User: Which surface does this minibinder cover on ferrous iron transport protein A from Eubacteriales?

Target: MMPLTVAGVGVASTIKKIGGKEETRKFLENLGFVVGGTVTVVSEIGGNMIVNVKDSRVAIGKDMANKIMV

Starting binder: SDDDNVSVRIINIKRNKEGKIVVEVLVRFKEEQKDEIKALKKIVKKFEKKYGVKVEEYYLIVVGFNTFILVLTLA

Predicted structure:
């Protein structure tokens, strides 16, 4: 189990756990990051990770990406 | 309707290196959305119909818990 930030570009991963405070977990779940769901890292630019989730490209900060365990 | 629960405002229009028009749209949800990606996809579709354009690609930037920027590249 590793944070999304080290998962490698282009690799589809299954979300195993979402860490962080309840507020952050709920937000990430509402955005589509759910346990059992799939996420793929598209690129990294500065402090942001661009990922595919639910067929959408989303830029999130590395602090949030570190809470998504795959 | 999402129109009653969402604020949508164009905040920037520019051209990218390929010369295509890029529109940045600020989206604020009045209430927490259960499926924010689905709601944002509907906003892109409404944008296409309203302005008679095709969005060839887009991505979203998370600004806050209820606040996003849609970055739309027009065909």
């Amino acid at each position: 189990m590793m944070p999304l930030t080290v998962a490698g570009v282009g690799v589809a991963s299954t979300i195993k756990k979402i860490g962080g405070k309840e507020e952050t977990r709920k937000f990430l779940e509402n955005l589509g990051f759910v346990v059992g769901g799939t996420v793929t890292v598209v690129s990294e630019i500065g402090g942001n990770m661009i990922v595919n989730v639910k067929d959408s490209r989303v830029a999130i900060g590395k602090d949030m990406a570190n809470k998504i365990m795959v | 309707s999402d129109d009653d629960n969402v604020s949508v405002r164009i905040i920037n229009i520019k051209r990218n290196k390929e010369g295509k028009i890029v529109v940045e749209v600020l989206v604020r949800f009045k209430e927490e959305q259960k499926d924010e990606i689905k709601a944002l996809k509907k906003i892109v579709k409404k944008f296409e119909k309203k302005y008679g354009v095709k969005v060839e690609e887009y991505y979203l930037i998370v600004v806050g818990f209820n606040t996003f920027i849609l970055v739309l590249t027009l065909a």

Model: It covers a helical patch around the target's F27 and L31, and the neighbouring target strand from S56 to I60. All structures and binding effects here are computed, not measured. Each variant is built on and compared with the working design, the best so far.

User: Claim: the F65N+F68M variant binds better than the start. Agree or disagree?

Model: Disagree; it is predicted to bind worse. The binder's loop residue F65 rests against target E23, F27 and M64, and its fourth-strand F68 against target F27 and L31. Losing both rings may uncover this largely hydrophobic patch, but the variant cannot be placed reliably.

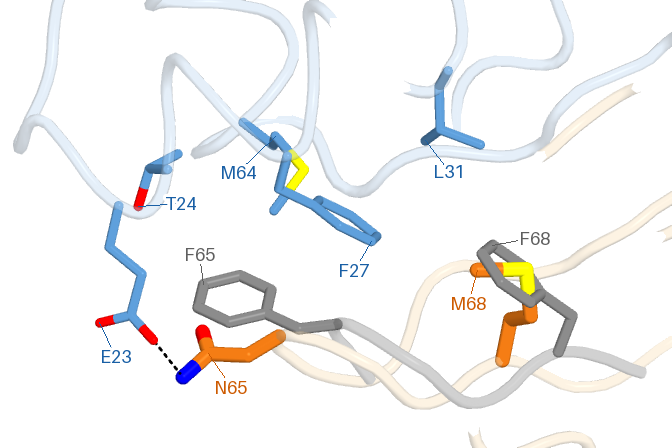
F65N+F68M, with old side chains gray, new ones orange, and target E23, T24, F27, L31 and M64 blue. Throughout, dashed lines are the polar contacts of just the one model drawn; the description keeps to bonds found in a majority of the models.

User: Describe the predicted consequence of E57K.

Model: None. Neither glutamate nor lysine at this third-strand position keeps a lasting contact with the target.

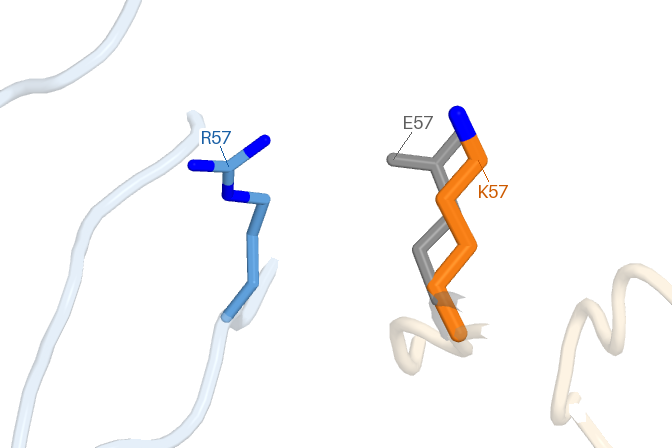
E57K beside target R57.

User: What's the modelled effect of I37N+L60I on binding?

Model: Neutral. In the binder's first helix, N37 trades packing for hydrogen bonds to target S56 and the L31 backbone, perhaps an even exchange. On the third strand, isoleucine keeps leucine's backbone bonds to target R57 and A59 and its contact with V58.

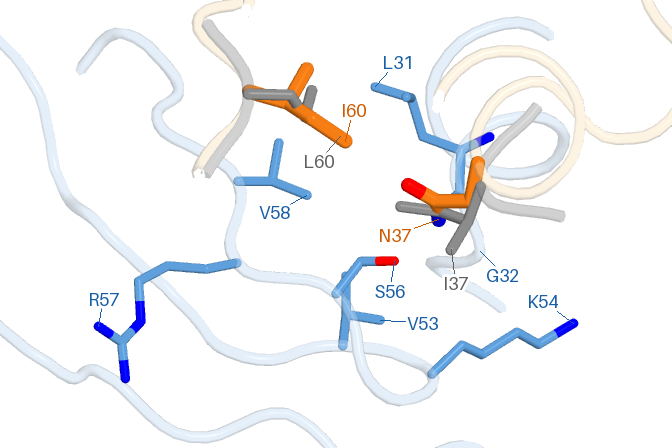
I37N+L60I with target L31, S56, R57 and V58.

User: Does E32D leave binding better or worse?

Model: Neither; predicted binding is about equal. The shorter loop side chain loses a hydrogen bond to target N30 and only grazes K26 and N30, suggesting that bond matters little.

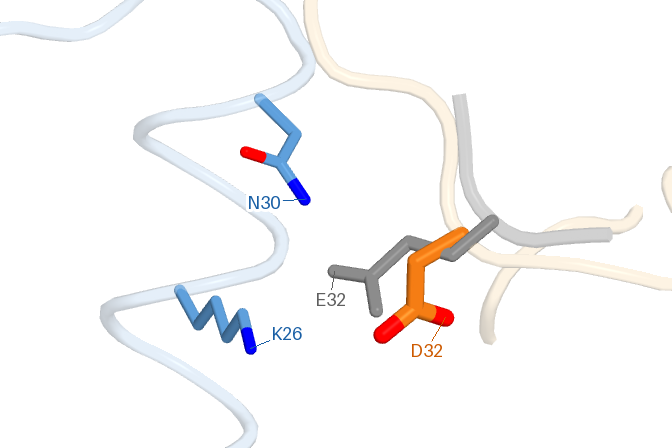
E32D near target K26 and N30.

User: Summarise the binding consequence of E57D.

Model: Enhanced binding is predicted, and E57D enters the working design. Aspartate forms a salt bridge with target R57 that glutamate lacks, probably because the shorter side chain positions the charge better. Binder Y58 also gains a backbone hydrogen bond to that arginine, and binder F65 reaches target T24.

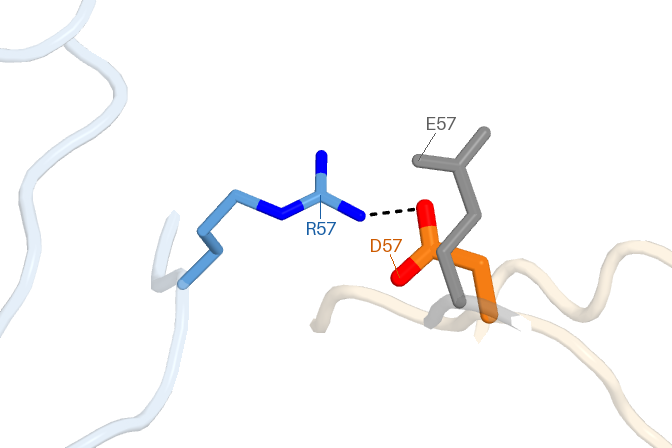
E57D beside target R57.

User: Claim: L60I+F65K binds better than the working design. Agree or disagree?

Model: Disagree; it is expected to bind worse. Binder position 60 keeps its contacts. The lysine forms a salt bridge with target E23 but gives up the ring's packing against T24, F27 and M64, and an exposed charge pair may be poor compensation.

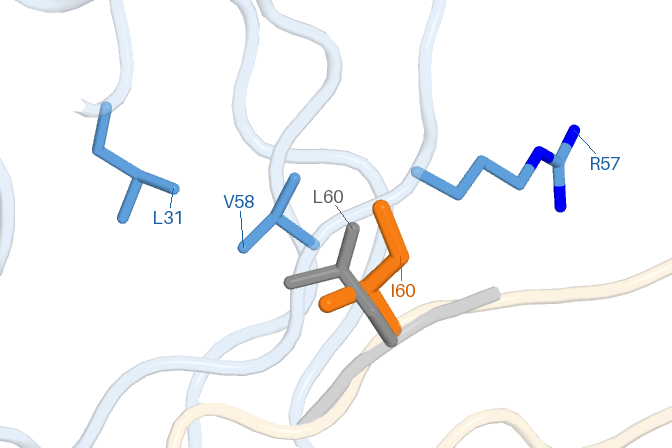
L60I with target L31, R57 and V58.

User: Give a verdict on the predicted consequence of Y59H+F65Y.

Model: Decline. On the third strand, histidine still leans on target R57, while the new tyrosine keeps phenylalanine's contacts and adds a hydrogen bond to target T24. These contacts don't explain the decline, and neither substitution is isolated.

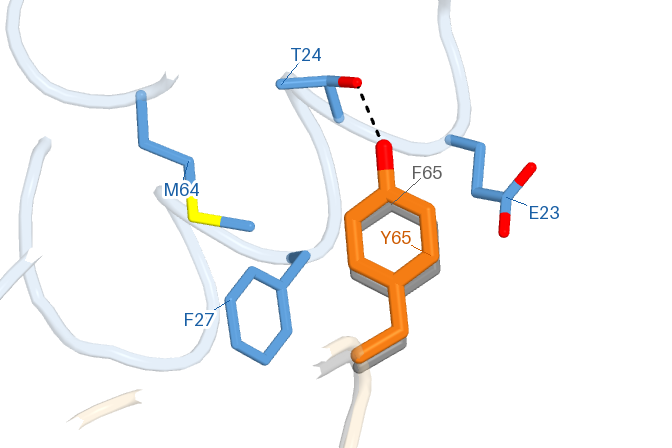
F65Y among target E23, T24, F27 and M64.

User: What's the computed effect of I37Y+K41Y?

Model: Strongly negative. In the first helix, binder I37 nestles against target L31 and S56, while binder K41 only brushes S56. Two bulky rings may crowd this edge, though there is no dependable bound structure to confirm it.

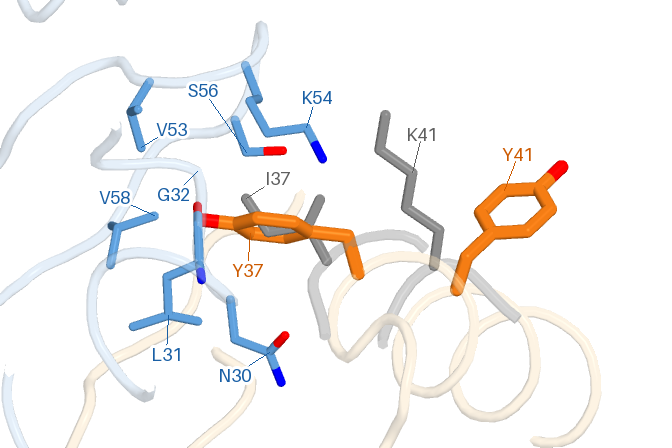
I37Y+K41Y with target L31, K54 and S56.

User: Tell me whether Y59R+N66D leaves binding better or worse.

Model: Far worse, by prediction. Binder Y59 lies against target R57, and fourth-strand N66 skims target F27. An arginine facing another arginine could be repelled, but the variant's placement is uncertain and the aspartate may contribute.

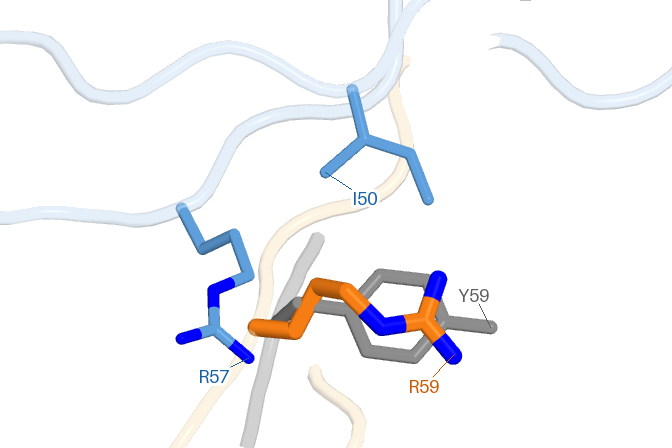
Y59R near target I50 and R57.

User: Summarise what Y58W does to binding.

Model: Predicted binding is unaltered. Tryptophan at this third-strand position loses the backbone hydrogen bond to target R57, keeping only a glancing contact, and binder E36 leaves target F27. Neither interaction appears essential.

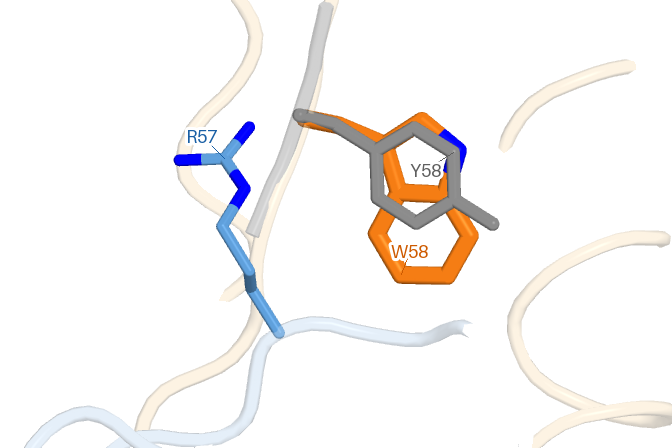
Y58W beside target R57.

User: Claim: V62T makes a better binder. Agree or disagree?

Model: Disagree; modelled binding is worse. Binder V62, on the third strand, sits against target F27, I60 and M64 and pairs its backbone with A59. Threonine is similar in size, so its hydroxyl probably suits this nonpolar site poorly, although its contacts can't be assigned with confidence.

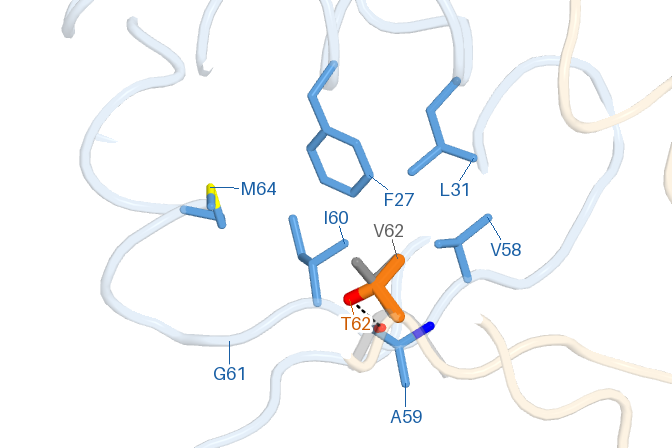
V62T among target F27, A59, I60 and M64.

User: Describe the predicted consequence of L60I+I61V briefly.

Model: A large improvement, and both substitutions join the working design. Binder position 60 keeps its backbone bonds and its packing against target V58, while position 61 still touches target A59, so the contacts don't explain the gain. Beta-branched residues favor strands and might steady this one, but neither substitution can be credited alone.

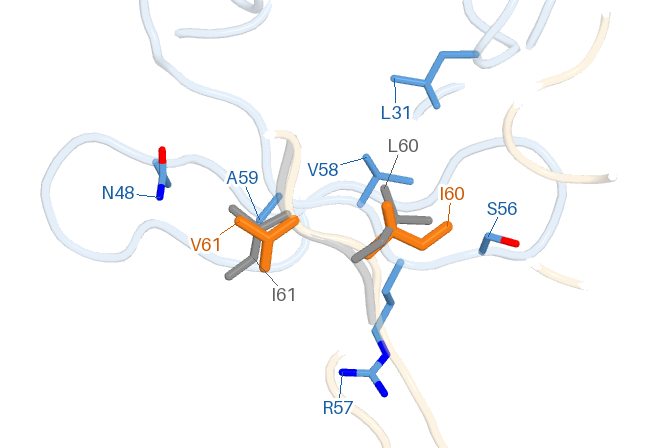
L60I+I61V along target R57, V58 and A59.

User: What's the expected effect of Y59E?

Model: Neutral. Glutamate lies against target R57 as tyrosine does, without forming a salt bridge, and binder Y58 gains a hydrogen bond to target S56. The working design keeps Y59.

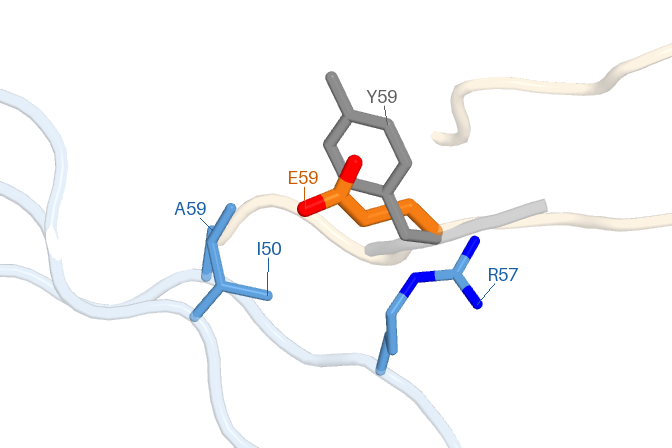
Y59E with target I50, R57 and A59.

User: Does I60W leave the binder binding better or worse?

Model: Much worse, as modelled. Tryptophan retains the backbone bonds and touches target S56 as well as V58. Binder I37 gains contact with target K54, while binder D35 loses its salt bridge to that lysine. The large ring may be forcing its neighbours into a poorer fit.

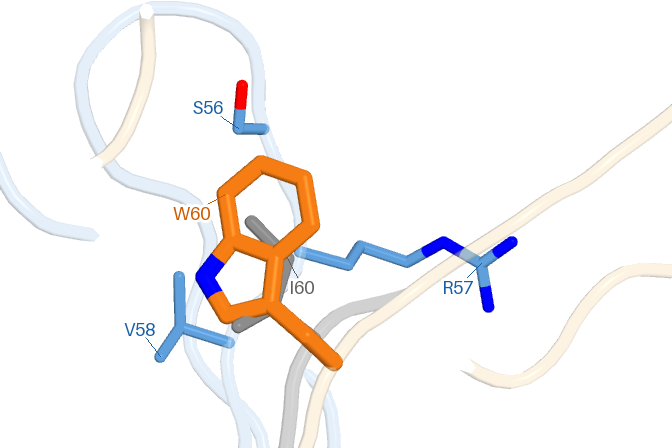
I60W against target S56, R57 and V58.

User: Summarise the consequence of E36P.

Model: Enhanced binding is predicted, so the working design takes E36P. Proline keeps the packing against target N30 and L31 but loses the backbone hydrogen bond to N30. Binder E32 also loses its bond to target N30, and binder I60 its packing against target V58. These losses don't explain a gain; proline may stiffen the start of the first helix.

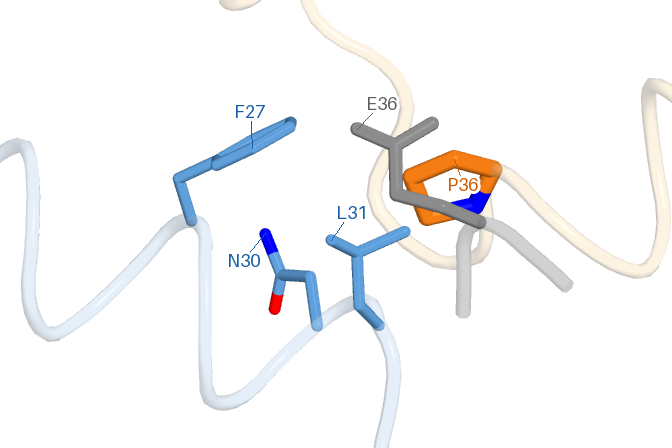
E36P near target F27, N30 and L31.

User: Claim: Q33E+N66K beats the working design. Agree or disagree?

Model: Disagree; predicted binding is about equal. Binder loop position 33 only grazes target N30 either way, and position 66 has no persistent target contact before or after.

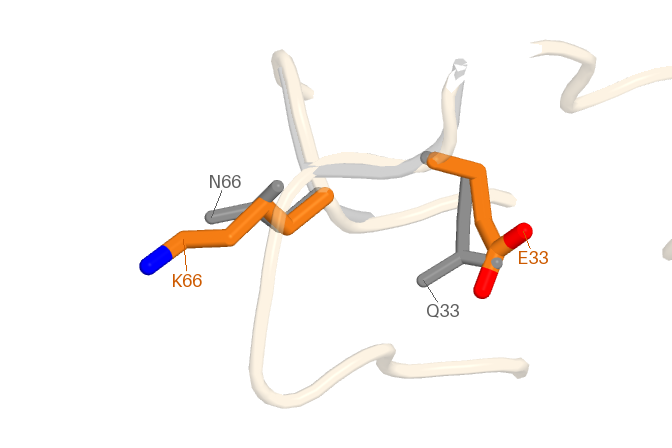
Q33E+N66K, with no target residue close enough to draw.

User: Describe the predicted consequence of D57R+V62A briefly.

Model: A steep decline. Arginine removes the salt bridge to target R57 and brings a like charge. Alanine keeps the backbone bond to target A59 and contact with F27, but no longer reaches target I60 or M64. Binder I37 also leaves target S56. Both lost charge pairing and lost packing plausibly contribute.

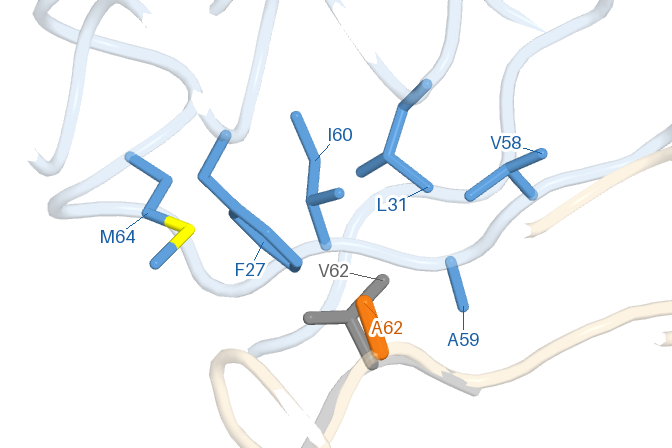
V62A among target F27, A59, I60 and M64.

User: Which design ranks best overall?

Model: The one carrying E36P+E57D+L60I+I61V. It is predicted to bind far better than the start, with a confidently modelled interface.

Final binder: SDDDNVSVRIINIKRNKEGKIVVEVLVRFKEEQKDPIKALKKIVKKFEKKYGVKVEDYYIVVVGFNTFILVLTLA

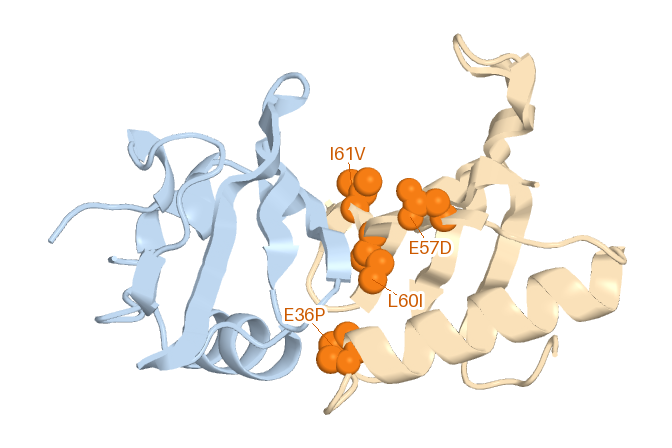
The final complex, with the target pale blue, the binder pale orange and side chains that differ from the start as orange spheres.

User: What does this target want from a binder?

Model: The predictions favor a binder strand whose positions 60 and 62 pair their backbones with target R57 and A59. Along it, they prefer aspartate at 57 to meet the target's arginine, isoleucine at 60 together with valine at 61, and nonpolar valine at 62. Tyrosine or glutamate serves at binder position 59.

Around target F27, they favor phenylalanines at binder positions 65 and 68, though that evidence comes from paired substitutions. Near target L31, they favor proline at binder position 36 and a modest side chain such as isoleucine at 37.

They argue against tryptophan at binder position 60 and polarity at 62. Less certainly, they also argue against large rings at 37 and 41, and against positive charge at 57 or 59, facing target R57.